# Minibinder variants against a bacterial 2-phospho-L-lactate guanylyltransferase

The target was a bacterial 2-phospho-L-lactate guanylyltransferase.

Target sequence: MIRRQLVVMLKEPRPGRVKTRLARDIGPVAATWWVRHQTTRLLRRLRDPRWDLVLAVAPDVAGLSSRAWPDDRERMPQGPGNLGDRMARVMRTRPPGPVCIIGGDIPGITPAHIARAFASLGRNDAVFGPAPDGGYWLIGMKRTRAVPATFLQDVRWSTEHALADSRATLPDSRIGLVDTLRDVDTADDLRAP

Starting binder: HSPGEVRKARRLWNALIYLLRDYRKYNAKARRLIASGEIRDPAKLAEVEEARVYFRELYALYLRIAREFGFDPEELFRPQ

Co-folded model of the target and the binder:
């Protein structure tokens, strides 16, 4: 049976290495605990029979055994390279079927958001969930054709150009857009539900 | 070793096979791009060197697991 696959990109949360802007507002230890707590809640909320939930972890070895996340889901290492290399590896190496990739640090993602992304792949080759800052919270692919060799190469990560650059690596694909969502970066974001 | 320990070791082993293959491909591509002059930025060169060092560490771990659990290290070189 060909299954929909939701892959969550996760980094082992450590003080001083996660949500640096948030850590500036509330301290690095508190930011780390907030990230761990919100990630765990997100992973539990996104358990759904409509898809398989997979954790793509970093660091490669430490993440496979990390106790920061629930131990009831398949894990895969992210591997070498930048974010584009790592996401492209997910798209190239997962078993057959549609794949959506999200970050683990956006607490507002719901099963309905994910379902709409997979539904968009019924009529599109790829789907993006935009973020207001010019990035995106989700990228998905139907994966009925080979992933282009240039997929997600030369993307300006951590800039307002990330979405546009990523779309440009799929010139022959029909691309859908779904819900716009943002992550938590500051103490004010923590106060906004 | 207990059956649970063997299962966990096998899962890590299978992940290491994919990782080592991916790092080999990444390092080979990076080598070509450096030789062609497409990678010149010192920060990017440092990332490539870190990946080369890490590949050696992953391979050492792979070989330790092979010895400890009796897995065949030649699995890495076999076609899928």

All structures here were computed, so every effect on binding is a prediction and not a measurement.

## 1. L12Y

The L12Y variant, altered in binder helix 1, ranked lower than the starting design. The swap replaced an aliphatic side chain with a larger phenolic one, but neither design docked reliably, so contacts could not explain the drop.

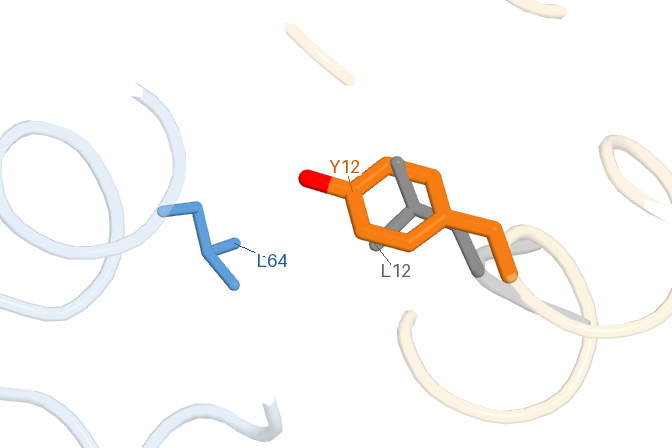
L12Y near target Leu64, with the old binder overlaid on the new pose, the old side chain gray, the new one orange and target residues blue. The close-ups each come from a single predicted structure, whose polar contacts are dashed; the text goes by what most predictions agree on, which may be fewer bonds.

## 2. D22Q

The predicted effect of D22Q was negative. It removed a charge from helix 1 and lengthened the side chain. With the binding mode uncertain before and after, it was unclear which change mattered.

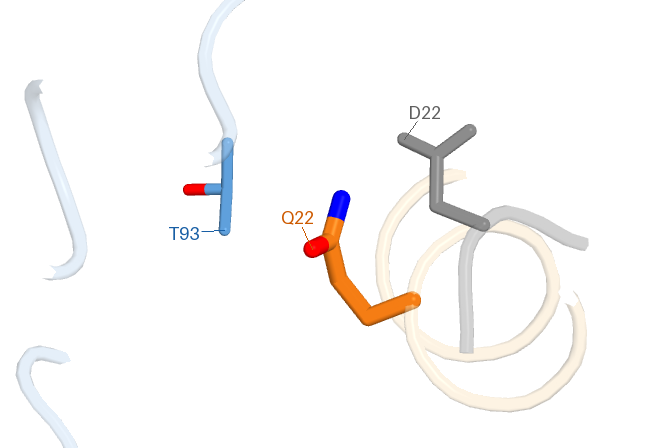
D22Q near target Thr93, with the old binder overlaid on the new pose.

## 3. Y26V

Y26V was predicted to impair binding. Helix 1 gave up a broad aromatic ring for a small branched group, which may have left less surface to bury, although there was no dependable pose to confirm this.

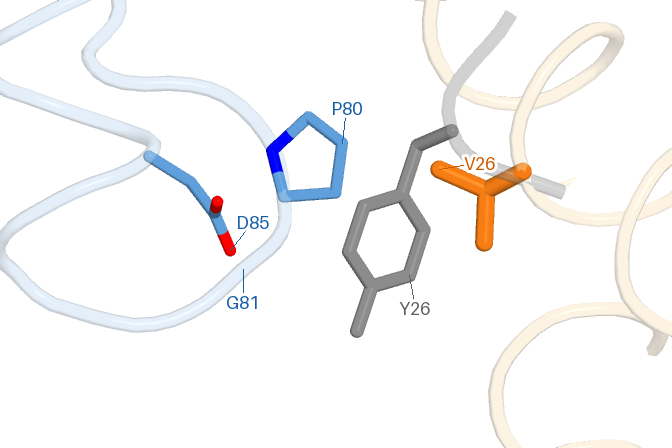
Y26V with target Pro80, Gly81 and Asp85.

## 4. A15W

With A15W, the binder ranked lower, and the starting design remained the incumbent. Replacing a methyl side chain with tryptophan added considerable bulk to helix 1, but the placement was too uncertain to show any crowding.

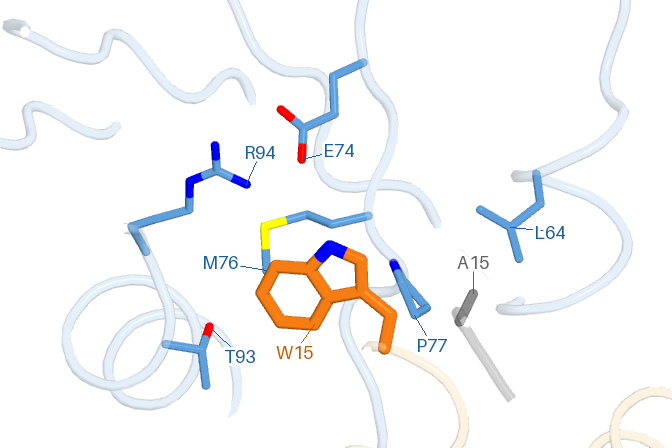
A15W among target residues including Met76, Pro77 and Thr93.

## 5. Y18V

Y18V ranked higher and became the incumbent. The previously unsettled binder now took up a defined position, with Val18 on helix 1 just grazing target Thr93. So light a contact did not by itself account for the gain.

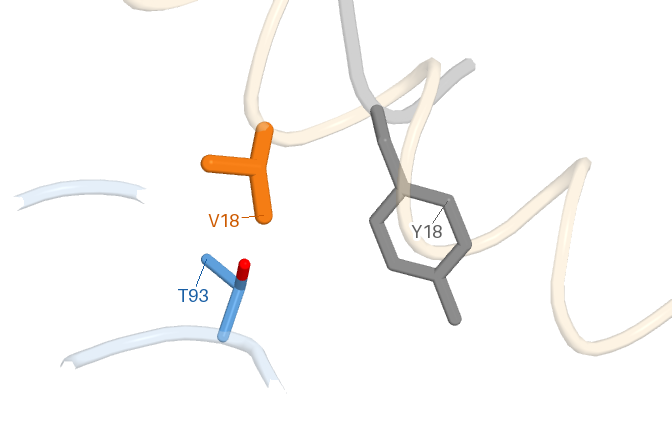
Y18V beside target Thr93.

## 6. L61I

For L61I, the predicted effect was strongly negative. Binder Leu61, on helix 2, had only brushed target Val61 and Leu64, yet the variant could no longer be placed reliably. Isoleucine branches closer to the backbone, which may have disturbed the helix or its fit against this nonpolar patch.

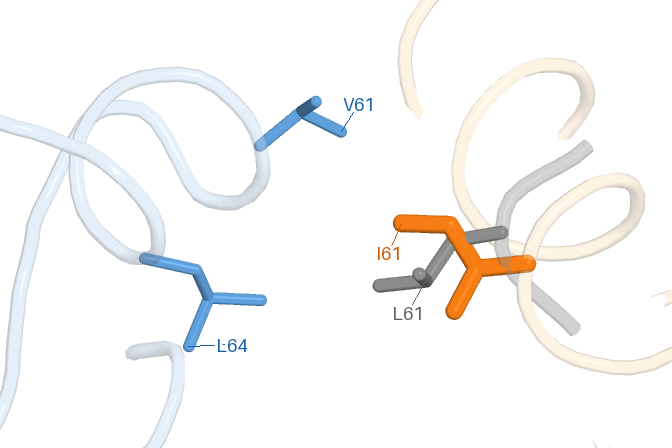
L61I with target Val61 and Leu64.

## 7. E57Y

The E57Y variant ranked far below the incumbent. Binder Glu57, on helix 2, had rested against target Val61, presumably through its methylene groups, and with tyrosine there was no settled binding mode. A rigid ring may have fitted poorly where a flexible chain had lain.

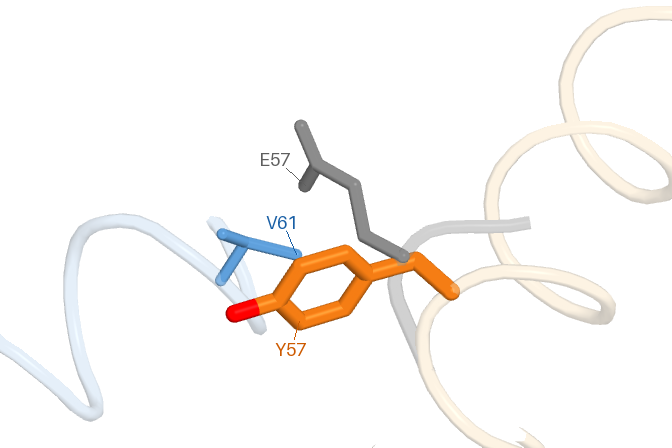
E57Y beside target Val61.

## 8. L58K

L58K was predicted to impair binding severely. Leu58 on binder helix 2 had packed against target Asp60 and Val61, whereas the lysine variant found no convincing pose. The cost of burying a charge beside valine probably outweighed any attraction to the aspartate.

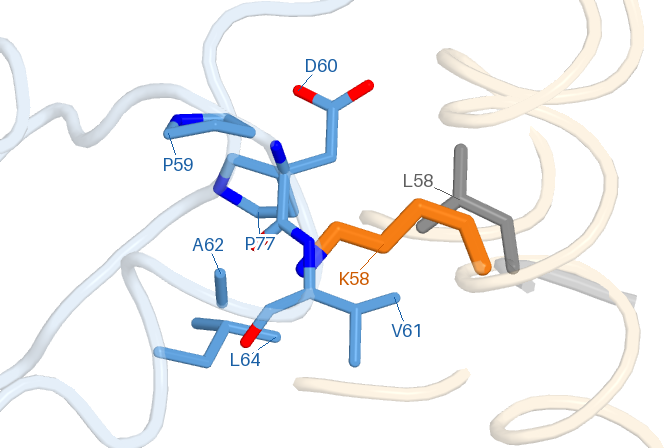
L58K, overlaid on the earlier design's pose, with target residues including Asp60, Val61 and Leu64.

## 9. R11K/L16V/Y23G

The triple swap R11K/L16V/Y23G in helix 1 ranked far lower. Binder Arg11 had formed a salt bridge with target Glu74, and binder Leu16 had lightly touched target Pro77. Binder Tyr23 had hydrogen-bonded to target Asp60 and lain against that residue, Gly79 and Pro80.

The variant did not dock reliably. Y23G was a plausible culprit, since glycine removes both ring and hydroxyl and destabilizes helices, but its effect was not isolated.

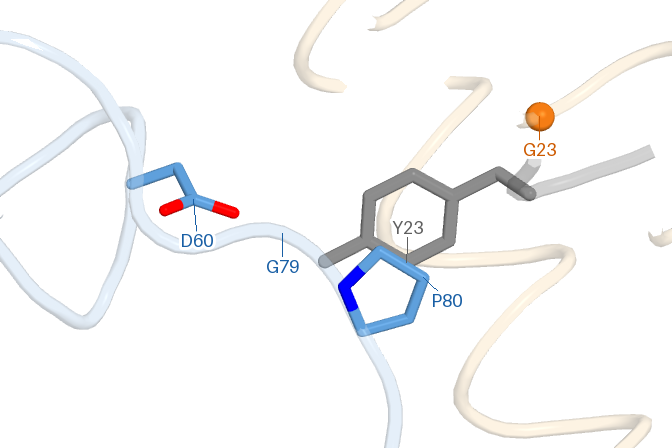
Y23G with target Asp60, Gly79 and Pro80.

## 10. L58M

The predicted effect of L58M was neutral, and the swap was not kept. Binder Met58 preserved leucine's packing against target Asp60 and Val61 and also reached Leu64, while binder Asp22 lost its contact with target Pro80. Unlike lysine, a flexible nonpolar chain appeared to suit this site.

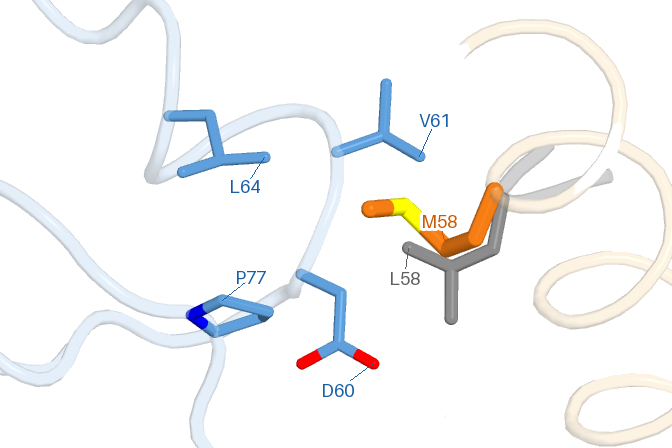
L58M with target Asp60, Val61, Leu64 and Pro77.

## 11. L19V

L19V was predicted to improve binding greatly and joined Y18V in the incumbent. On binder helix 1, Leu19 had contacted target Pro77, Gly79 and Arg89, and Val19 kept the proline and glycine but not the arginine. The shorter side chain may have let the helix sit more comfortably against the target loop, though no added contact explained the gain.

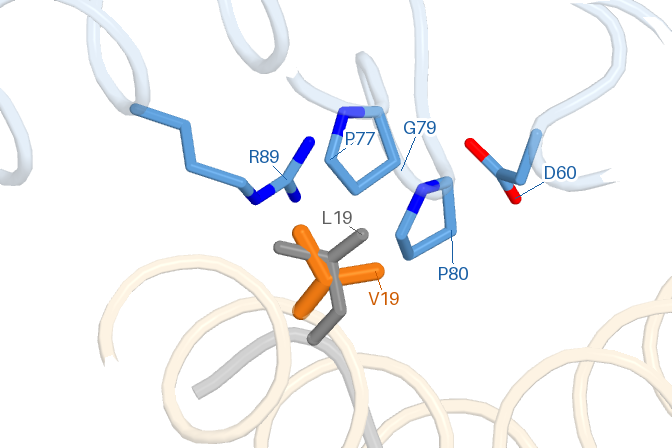
L19V with target residues including Pro77, Gly79 and Arg89.

## 12. V18D/Y54T/L58Y

Together, V18D/Y54T/L58Y had a strongly negative predicted effect. Binder Val18 had leaned on target Arg89, while on helix 2, Tyr54 had covered target Pro59 and Leu58 had met target Asp60 and Val61. No trustworthy pose remained, despite the possibility of pairing aspartate with arginine. The new charge, the lost ring at position 54 or the added bulk at position 58 could each have contributed.

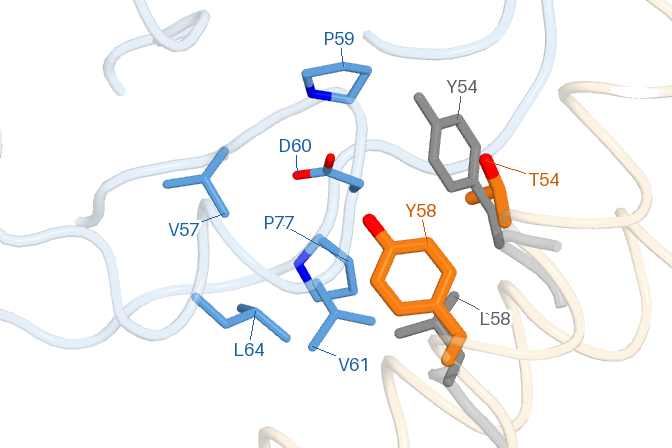
L58Y and Y54T with target residues including Pro59, Asp60 and Val61.

## 13. A15I/L16I/R31E

The helix 1 variant A15I/L16I/R31E ranked higher, and all three swaps were carried forward. Binder Ala15 had only skimmed target Met76, Pro77 and Thr93, whereas Ile15 packed against Met76 and Pro77. Binder Ile16 stayed in marginal contact with target Pro77, and position 31 had no lasting target contact before or after.

Elsewhere, binder Val18 shifted from target Arg89 to Thr93, and binder Leu61 settled onto target Val61. Packing was lost between binder Arg11 and target Glu74, and between binder Val19 and target Gly79. Better nonpolar filling at position 15 was a reasonable explanation, but no swap could be credited alone, and the earlier tryptophan result suggested a limit on size.

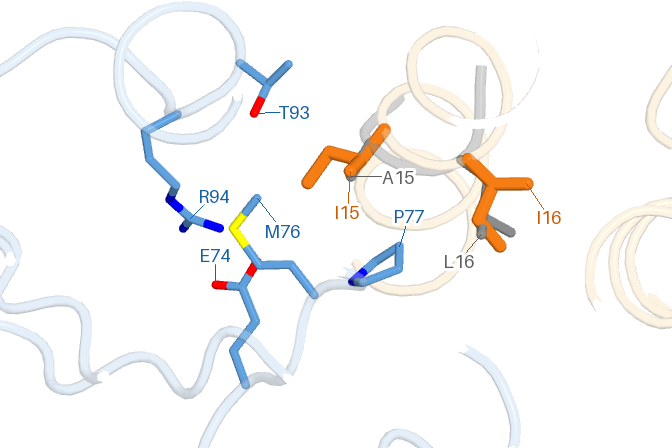
A15I and L16I with target residues including Met76, Pro77 and Thr93.

## 14. P3R/V18Y/F77Y

P3R/V18Y/F77Y ranked about level with the incumbent, which was retained. Binder Tyr18 kept valine's contact with target Thr93 and extended to Arg89 and Arg92. Binder positions 3, in helix 1, and 77, in helix 3, made no persistent target contact in either design. Tyrosine at position 18 thus seemed tolerable here, so valine's earlier advantage may have depended on the surrounding sequence.

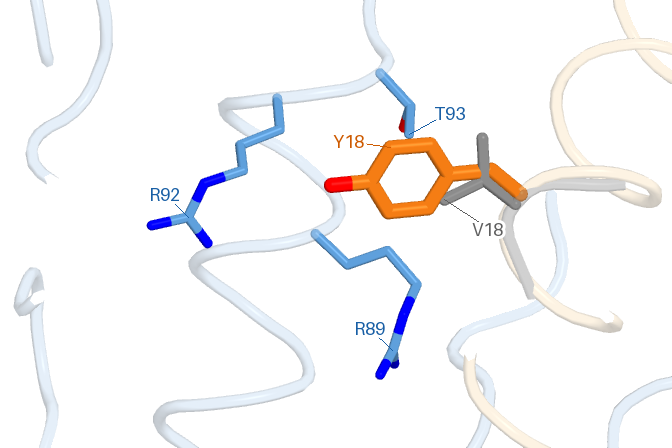
V18Y with target Arg89, Arg92 and Thr93.

## 15. L12Q/Y54I/E57Y

Combining L12Q/Y54I/E57Y was predicted to impair binding sharply. On helix 1, Gln12 kept leucine's faint contacts with target Leu64, Arg75 and Pro77 and also grazed Glu74. On helix 2, Ile54 met target Asp60 and Val61 instead of Pro59, where the tyrosine had lain. Binder Tyr57 packed against target Val61 as glutamate had, but binder Leu61 lost its hold on that residue.

E57Y had already ranked far lower alone and was therefore a likely contributor. Losing the ring against proline may have added to the cost.

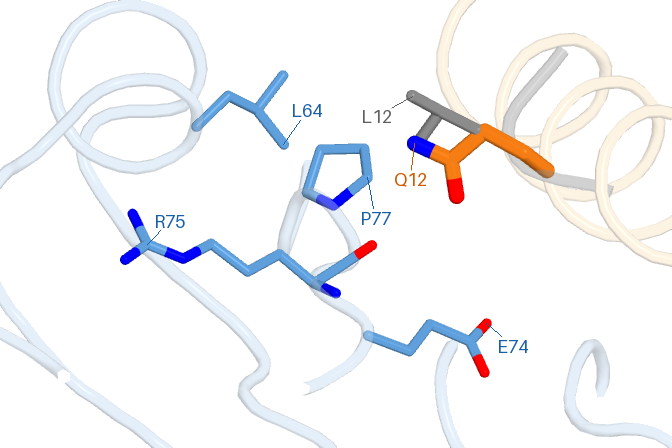
L12Q with target Leu64, Glu74, Arg75 and Pro77.

## 16. E74G

Predicted binding was essentially unchanged by E74G in binder helix 3, and the swap was not adopted. Neither glutamate nor glycine engaged the target steadily, consistent with a position outside the interface.

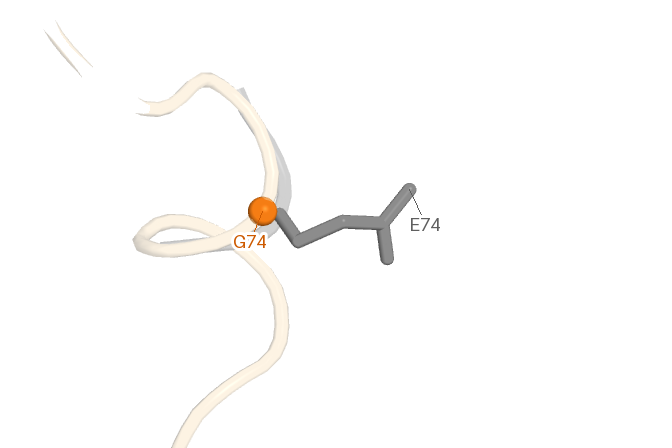
E74G on the binder, with no target residue near enough to be drawn.

## The top-ranked design and what the predictions favored

Variant 13 was the best overall, carrying A15I/L16I/Y18V/L19V/R31E. It ranked far higher than the start, and its interface was modeled with confidence.

Final binder: HSPGEVRKARRLWNIIIVVLRDYRKYNAKAERLIASGEIRDPAKLAEVEEARVYFRELYALYLRIAREFGFDPEELFRPQ

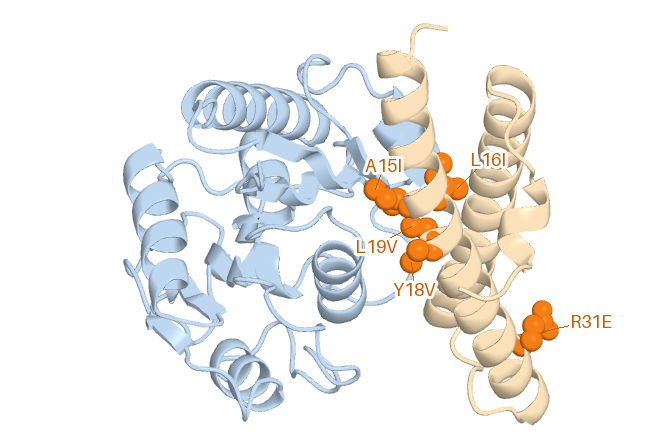
The whole final complex, with the target pale blue, the binder pale orange and side chains that differ from the start as orange spheres.

On helix 1, the predictions favored compact nonpolar residues flanked by charged and aromatic ones. Binder Ile15 lay against target Met76 and Pro77, and binder Val18 against target Thr93, while valine at position 19 gave the largest gain from a single swap. Binder Arg11 formed a salt bridge with target Glu74 and contacted Pro95, though it sat near the like charge of target Arg94. Binder Asp22 paired with target Arg89 and touched Pro80. Binder Tyr23 and Tyr26 covered the target loop from Gly79 to Gly81, where flat rings suit the exposed glycine and proline surface, and Tyr23 also hydrogen-bonded to target Asp60.

On helix 2, the favored arrangement put the ring of binder Tyr54 on target Pro59 and gathered binder Glu57, Leu58 and Leu61 around target Val61. Position 58 suited a flexible nonpolar chain, either leucine or methionine.

The predictions argued against lysine at binder position 58, tyrosine at 57 and isoleucine at 61. They also disfavored L12Y, A15W, D22Q and Y26V, although those were compared without a reliable pose. Variants that removed binder Tyr23 or Tyr54 ranked far lower, always alongside other swaps, so keeping both rings was the safer choice.